# Mutating a minibinder against a DauR-like HTH protein

The target was a transcriptional regulator DauR-like HTH domain-containing protein from Pseudonocardiaceae.

Target sequence: MQLEAEFTSEPFHGEGPPPEHAVKARDTAEGAGLSADFGPLGTLVRGDADTLLDALPAIARAALDGGATRVTLQLRQVGDDTSEPAVELHSALARLIGDVERELGGKLDTLDRAAKQRAVRLLKERGAFGLRKSVSTVAEALGVTRFTVYNYLNRDQD

Starting binder, 73 residues: MSERRARRLSLETQERVLEVALREGEISPQFLENFRIGYEAARTAFQRAATRRFFVWAVRQGLVELAARRLGL

Predicted complex (target, then binder):
């Protein structure tokens, strides 16, 4: 059985590097063998139910030891996310990515840093980041973290 | 604006306040993008609530005072 845990820890960090409490919690989850999807407002952790349930106290303790004053957590069984068809959303975003790959002359993960930054600008201009899970999908396509994609998006606003 | 009022605003309105706050120089572009990333990831009530708490935190920090005045909030 697979579980997902969404957690946030506060205080938030409006800009700059992520809060240490959030990084420590993410690192603890990964150290326990769980998959962690790290974002600016929270972390999604996925894994085997026994592994995840056993790790929850350590994850929460790591956040609190790292300076968190609030930890909020929700558990759910994998497969309970039915808000939109993944295939339909994936197809639209895949099309936008493919268009950019054709324009830049290669798969996104083969591009140098400057071209990756340009790819994110083009995708933003074409509405890719209005689609659900688009940041995660673009990060996977680029071979970078979601944090790197967020940084590229913020640079484009300058 | 009060934290109570801030909690009642829709995510759309909260984003609009942050857009004006950016224009007024109260927040950075990264601040607004962090909100937008949370809003874009809001496939669950949990993530929507986290995004709303981020906005309320901004209000508590005094980061949207001019924006609120400009918008009549």
């Amino acid at each position: 059985m697979q579980l997902e845990a969404e957690f946030t820890s506060e205080p938030f960090h409006g800009e700059g590097p992520p809060p240490e409490h959030a990084v420590k919690a993410r690192d603890t989850a990964e150290g326990a063998g769980l998959s962690a999807d790290f974002g600016p407002l929270g972390t999604l952790v996925r894994g085997d139910a026994d592994t995840l349930l056993d790790a929850l106290p350590a994850i929460a303790r790591a956040a609190l030891d790292g300076g968190a004053t609030r930890v909020t957590l929700q558990l759910r069984q994998v497969g309970d996310d039915t808000s939109e068809p993944a295939v339909e959303l994936h197809s639209a975003l895949a099309r936008l990515i493919g268009d950019v790959e054709r324009e830049l002359g290669g798969k996104l993960d083969t591009l140098d840093r400057a071209a990756k930054q340009r790819a994110v600008r083009l995708l933003k201009e074409r509405g890719a980041f209005g689609l659900r899970k688009s940041v995660s999908t673009v990060a996977e396509a680029l071979g970078v973290t979601r944090f790197t994609v967020y940084n590229y998006l913020n640079r484009d606003q300058d | 604006m009060s934290e109570r009022r801030a909690r009642r605003l829709s995510l759309e309105t909260q984003e609009r306040v942050l857009e004006v706050a950016l224009r007024e120089g109260e927040i950075s572009p990264q601040f607004l993008e962090n909100f937008r990333i949370g809003y874009e990831a809001a496939r669950t009530a949990f993530q929507r609530a986290a995004t709303r708490r981020f906005f309320v935190w901004a209000v508590r920090q005094g980061l949207v005072e001019l924006a609120a005045r400009r918008l009549g909030l």

All structures and binding effects here were computed rather than measured, so however plausible, they remain predictions.

## 1. E40R and R53G

Binder E40 hydrogen-bonded to the backbone of target K133, S134 and V135. Binder R53 made a salt bridge with target E10, hydrogen-bonded to T8 and packed against F12.

The sequence containing both mutations was predicted to bind more loosely and was dropped. It could not be placed reliably on the target. Reversing one charge and deleting a salt-bridging side chain could each have contributed.

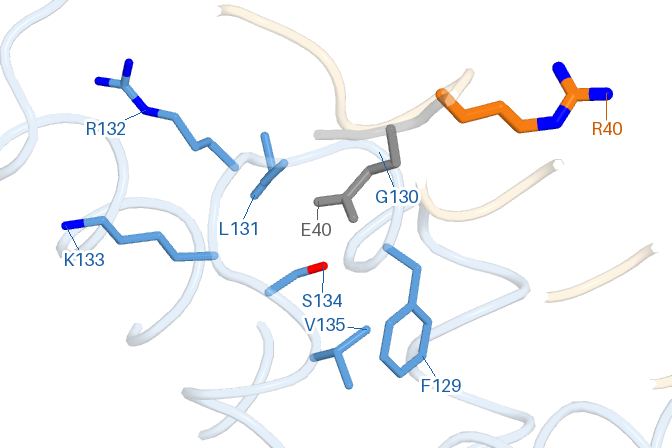
E40R near target K133, S134 and V135, with the old side chain gray, the new one orange and target residues blue. In every panel, a dashed line is a polar contact in that particular model; only those that persist from model to model count as bonds in the text.

## 2. W57L

W57, on binder helix 4, lay against target loop residues F12 and G14.

In the prediction, this variant seemed to bind more strongly than the parent, and it became the new parent. L57 touched only F12, and binder R53 stopped packing on that ring. Fewer contacts did not explain the gain, though leucine may have fitted more easily than the bulky indole.

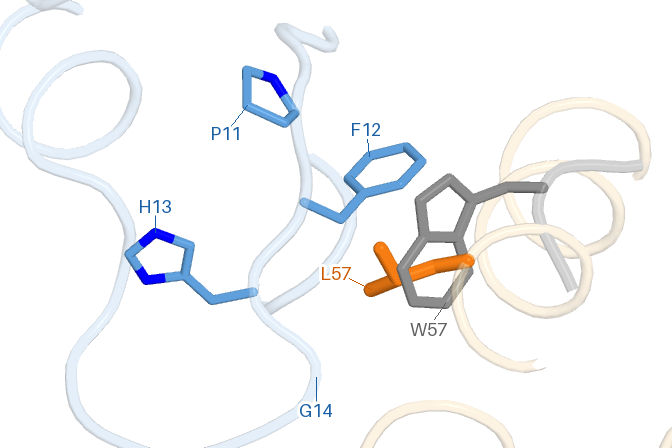
W57L beside target F12, H13 and G14.

## 3. F31Y, A41G and A50I

On binder helix 3, F31 packed against target G14, while A41 had no stable contact. A50, on helix 4, only grazed target T8, F12 and L41.

The variant's predicted affinity increased, and all three mutations were carried forward. In a shifted pose, Y31 still touched G14 and I50 packed against target T8, F12, L41 and T72. Binder R53 gained a hydrogen bond to T72, while binder R43 left target R132. Better filling of a hydrophobic patch by isoleucine was plausible, but was not tested alone.

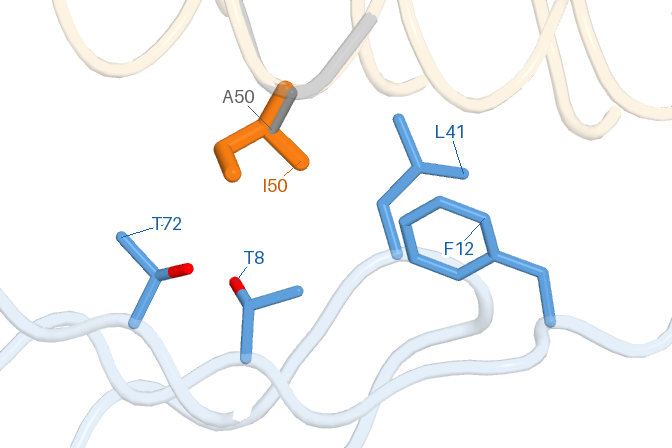
A50I among target T8, F12, L41 and T72.

## 4. Y31I, R43I and F54G

Binder Y31 rested on target G14, the binder's loop residue R43 on target S83, and binder F54 on target F12, G14 and L41.

Under these mutations, the modelled interface became much weaker, so the parent stayed. No dependable pose emerged. Removing two aromatic rings probably left the target loop poorly covered, although R43I could also have mattered.

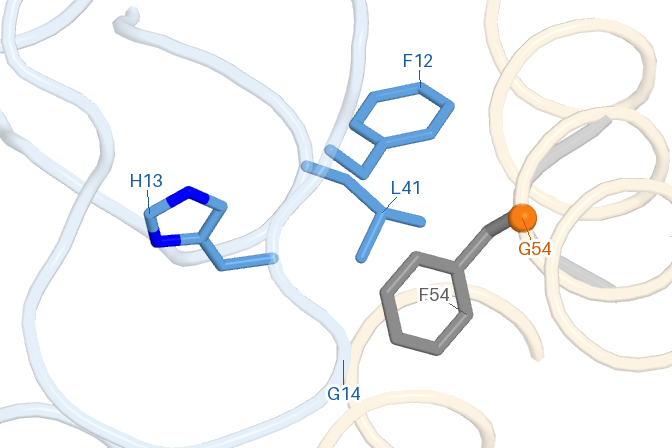
F54G beside target F12, G14 and L41.

## 5. R36Q and R48F

Binder R36 brushed target F129 and Y150, and binder R48 had no lasting contact.

Adding this pair was expected to weaken binding, and it was discarded. Neither new residue engaged the target. The pose moved, however, separating binder F46 from target E6 and L73 and breaking the binder R53 hydrogen bond to target T72. Any harm appeared to be indirect.

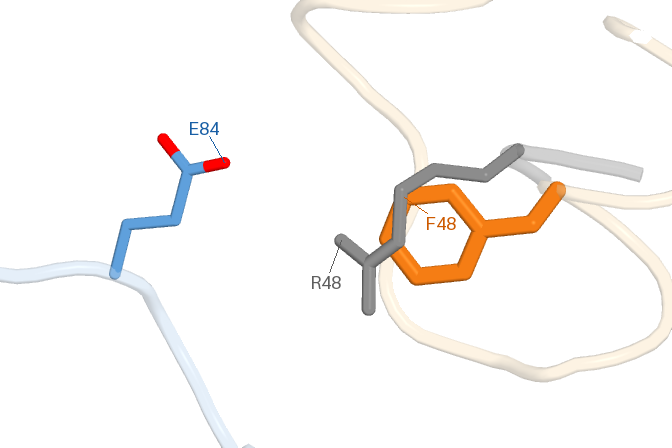
R48F with target E84.

## 6. Y31N and I37L

Binder Y31 touched target G14. Binder I37 packed against target P40, F147 and Y150, and its backbone hydrogen-bonded to Y150.

When the binder took on both mutations, the predicted result was a large loss of binding, and neither was kept. The binding mode was left uncertain. Asparagine lacked the ring's broad surface and leucine branched differently from isoleucine, so either could have spoiled the fit.

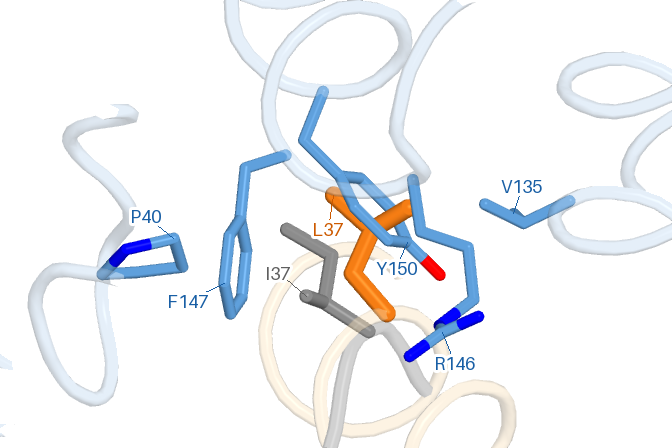
I37L near target P40, F147 and Y150.

## 7. E33K and I37R

On binder helix 3, E33 lightly touched target Y150, and I37 sat against target P40, F147 and Y150.

The sequence containing these mutations bound more loosely in the model and was set aside. In an altered pose, K33 made no stable contact, R37 retained only P40, and binder F46 lost target L73. Arginine may have suited these rings poorly, but the charge reversal at 33 was another candidate.

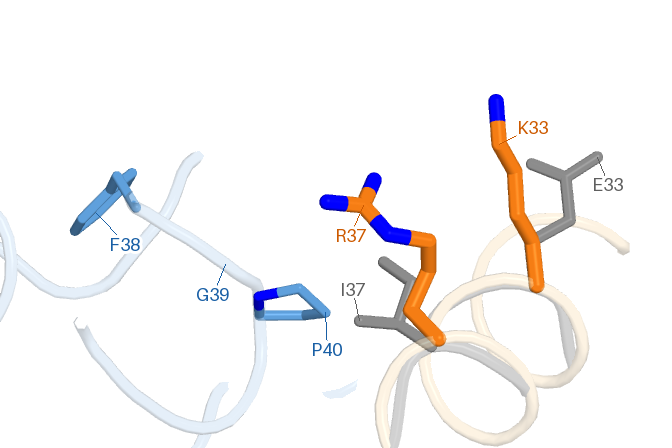
I37R and E33K with target F38, G39 and P40.

## 8. N34Q and R43K

Binder N34 hydrogen-bonded to the backbone of target G14 and packed on P40. Binder R43 touched target S83.

This variant seemed, by computation, to bind less strongly than the parent, which was retained. Q34 preserved the asparagine's contacts and added hydrogen bonds to target Y150 and the H13 backbone, while K43 lay against target E84. These contacts did not account for the decline.

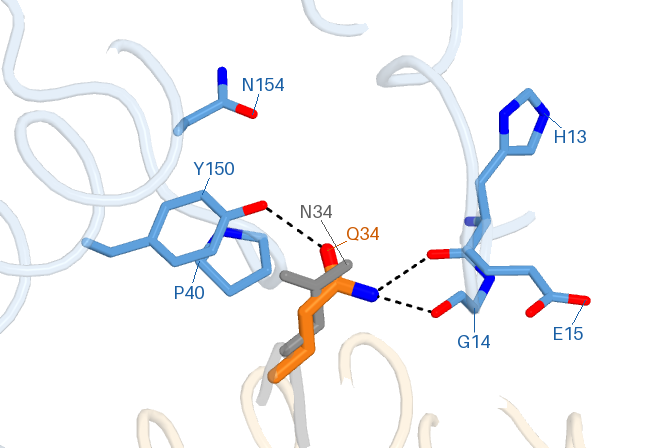
N34Q among target H13, G14, P40 and Y150.

## 9. Q30K, R43Y and R48Y

Binder Q30 packed on target E15 and hydrogen-bonded to the G16 backbone. Binder R43 touched target S83, while R48 had no regular partner.

The variant's computed affinity decreased, and it was not taken further. Its placement was unreliable. Lysine may have failed to replace glutamine's backbone hydrogen bond, but the tyrosines' effects could not be separated from that.

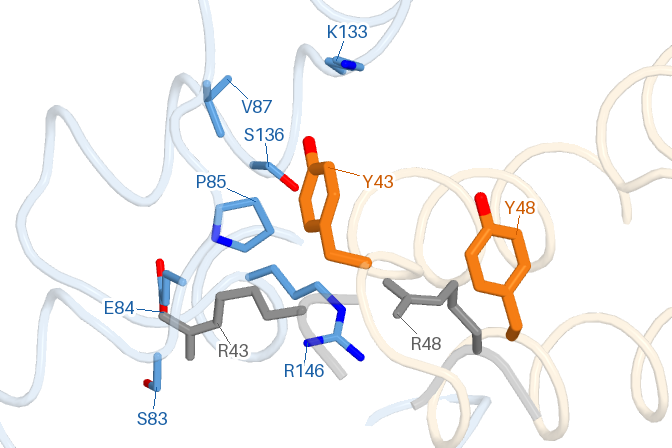
R43Y and R48Y with target S83, E84, K133 and R146.

## 10. Q47S

Q47, on binder helix 4, packed against and hydrogen-bonded to E6 on a target strand.

Under Q47S, the predicted interface became neither appreciably stronger nor weaker, and the parent stayed. The shorter serine scarcely reached E6. The lost hydrogen bond was apparently worth little, perhaps because water could substitute for it.

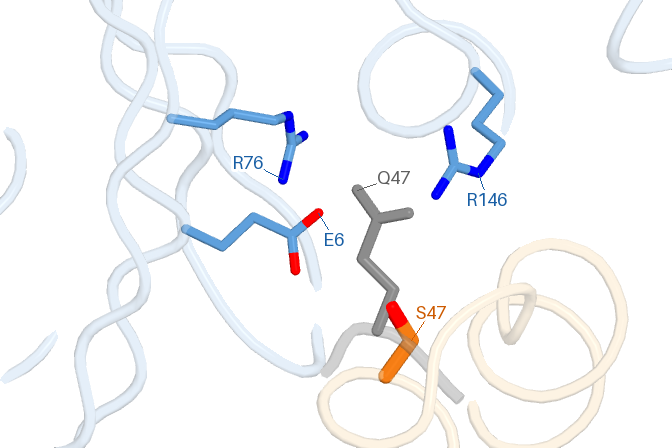
Q47S near target E6, R76 and R146.

## 11. Y31G and F54Q

Binder Y31 and F54 both touched target G14, with F54 also covering target F12 and L41.

Adding these mutations was predicted to make binding far weaker, and both were dropped. No convincing pose was found. As in variant 4, both rings were gone, suggesting that at least one supplied important packing.

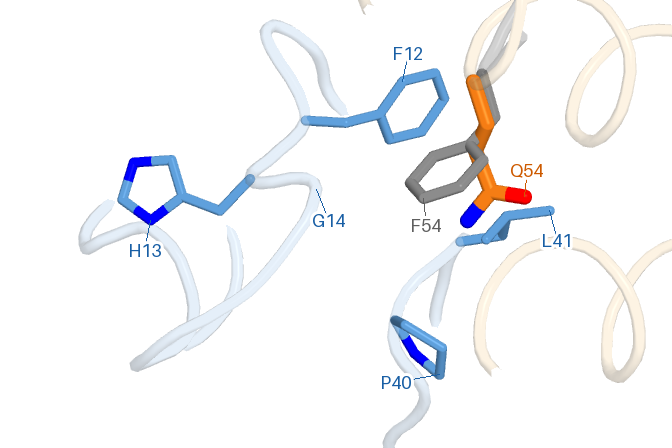
F54Q beside target F12, G14 and L41.

## 12. R36E and A49E

Binder R36 made glancing contact with target F129 and Y150, and binder A49 had no steady partner.

With both glutamates, the expected result was an improvement in binding, and this became the parent. Neither made a stable contact, but the pose shifted and binder R53 packed against target F12 again. The added negative charge may have acted indirectly.

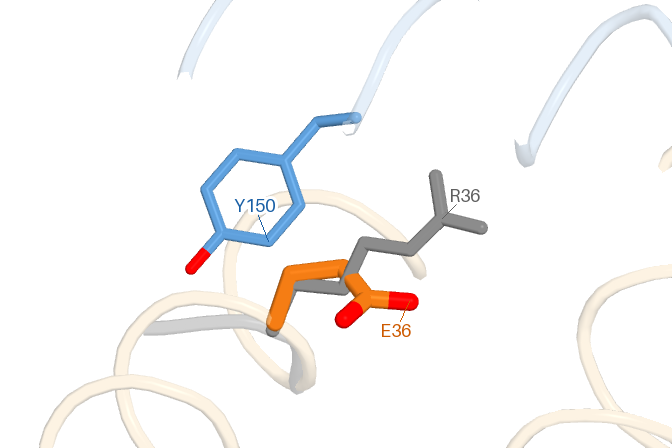
R36E with target Y150.

## 13. R16K and E36D

Neither R16, on binder helix 2, nor E36, on helix 3, consistently touched the target.

The sequence containing this pair was predicted to bind with essentially unchanged tightness and was not adopted. K16 stayed clear, and D36 just grazed target Y150. Preserving charge at peripheral positions probably disturbed little.

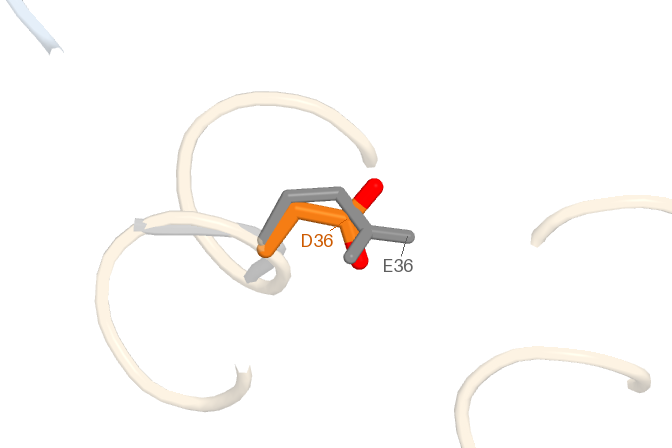
E36D, with no target residue close enough to be drawn.

## 14. E15R and Q61E

Binder E15, on helix 2, and Q61, on helix 4, had no persistent target contacts.

The modelled variant appeared to bind more strongly than the parent and replaced it. The pose changed, but neither new residue engaged the target, so direct contacts offered no explanation.

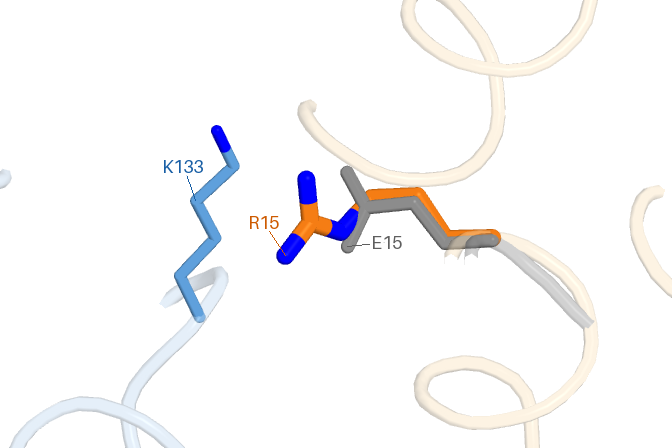
Binder mutation E15R with target K133.

## 15. I50R, T51I and L57W

Along binder helix 4, I50 packed against target T8, F12, L41 and T72, T51 skimmed L41, and L57 touched F12.

The variant's predicted affinity decreased sharply, and the parent stayed. In a shifted pose, R50 hydrogen-bonded to target T8 and the L41 backbone, I51 still barely reached L41, and W57 spread over F12, H13 and G14. Binder R53 lost its bond to target T72. Burying a charge in a hydrophobic patch may have been costly, and tryptophan had already been disfavored in variant 2.

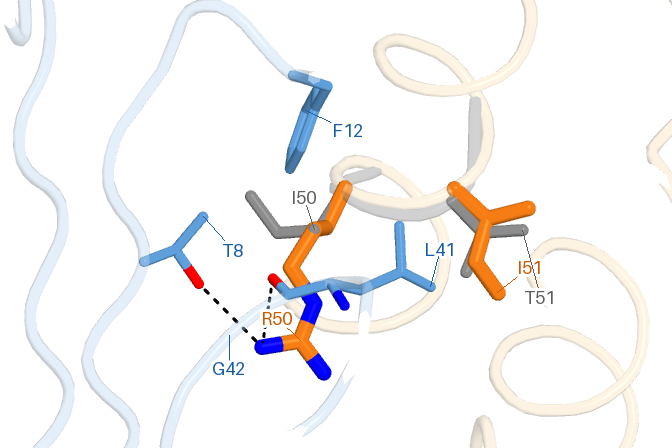
I50R and T51I beside target T8, F12 and L41.

## 16. Q14N and L63K

Binder Q14, on helix 2, and L63, on helix 5, made no sustained contact with the target.

Under these mutations, the computed interface became stronger, and both were carried forward. As the pose adjusted, K63 formed a salt bridge with target E15, and the backbone of binder S28 hydrogen-bonded to the same glutamate. Charge pairing was the likeliest explanation, though N14, still without a partner, could have contributed.

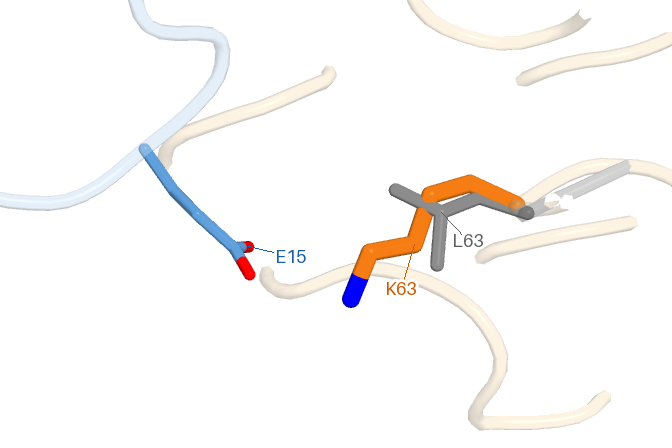
L63K beside target E15.

## 17. Y31L

Binder Y31 now packed against both G14 and E15 of the target.

Adding Y31L was expected to weaken binding, so tyrosine stayed. Leucine touched the same residues in a shifted pose. A flat ring probably covered the exposed backbone at glycine better, consistent with the earlier nonaromatic replacements.

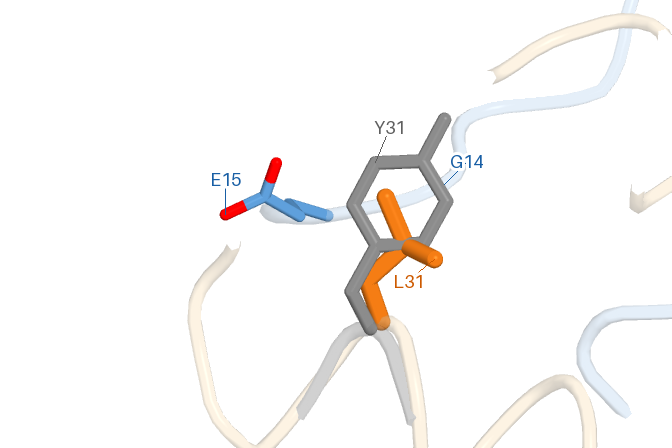
Y31L beside target G14 and E15.

## 18. N34A and E40I

Binder N34 hydrogen-bonded to the target G14 backbone and packed on P40. Binder E40 by now only brushed target V135 and Y150.

The predicted result of taking on this pair was a large loss of binding, and it was rejected. The pose moved, with binder S28 packing on target E15. A34 kept P40 but lost the hydrogen bond, and I40 grazed target L96, R126 and G127. The missing bond was a plausible cause, though not an isolated one.

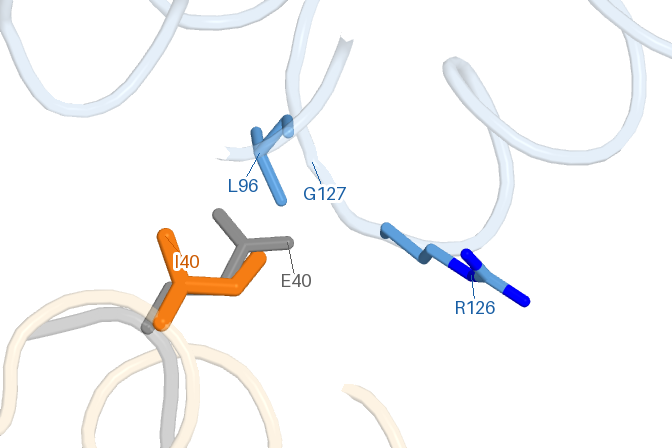
E40I with target L96, R126 and G127.

## 19. Y31E and F46L

Binder Y31 lay on target G14 and E15. Binder F46 spanned target strand residues E6, T72, L73 and Q74.

The sequence containing both mutations was predicted to bind much more loosely and was dropped. E31 still touched G14 but brought negative charge near target E15, and binder S28 lost its backbone hydrogen bond there. L46 reached only T72 and Q74. Repulsion and reduced packing could both have contributed.

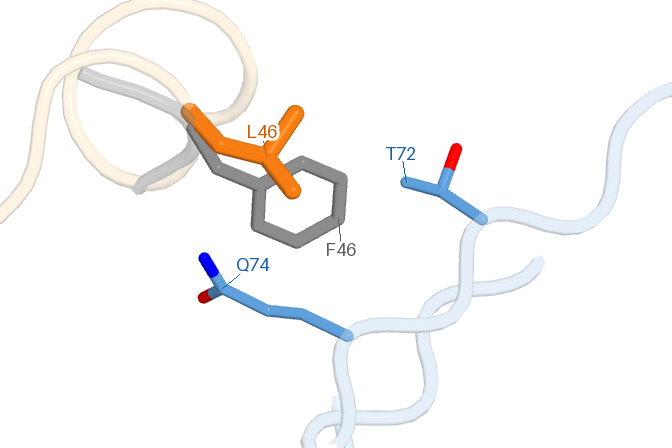
F46L beside target T72 and Q74.

## The final design and the target's preferences

Variant 16 was the best overall, with a confidently modelled interface and far better predicted binding than the start. It carried Q14N, E15R, F31Y, R36E, A41G, A49E, A50I, W57L, Q61E and L63K.

Final binder: MSERRARRLSLETNRRVLEVALREGEISPQYLENFEIGYEGARTAFQREITRRFFVLAVREGKVELAARRLGL

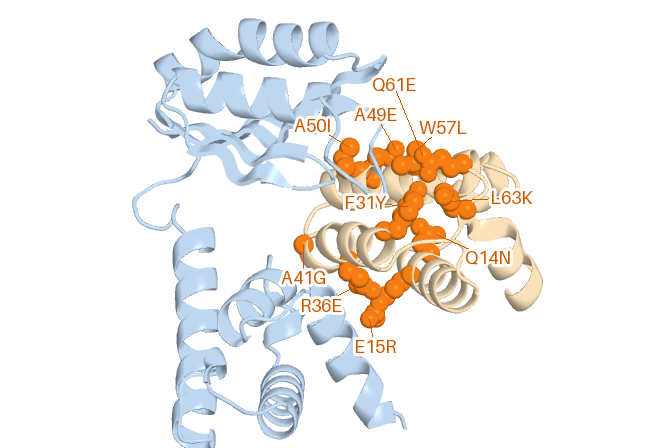
The final complex, with the target pale blue, the binder pale orange and side chains differing from the start as orange spheres.

The predictions favored hydrophobic side chains from binder helix 4 over target F12 and L41: isoleucine at 50, phenylalanine at 54, and leucine rather than tryptophan at 57. Binder F46 covered the neighboring strands, and R53 paired with target E10 and T72. Of these choices, only leucine 57 was tested alone.

Along target G14 to G16, they favored an aromatic ring at binder 31, backbone-bonding amides at Q30 and N34, and lysine at 63 opposite target E15, which binder S28 also hydrogen-bonded. Binder I37 rested on target P40, while P29 and E33 packed against the target helix bearing F147 and Y150. Position 47 tolerated serine.

The models argued against removing the rings at binder 31, 46 and 54, putting arginine at 37 or 50, or placing an acid next to target E15, although most of that evidence came from combined mutations. Extra contacts alone did not ensure better predicted binding.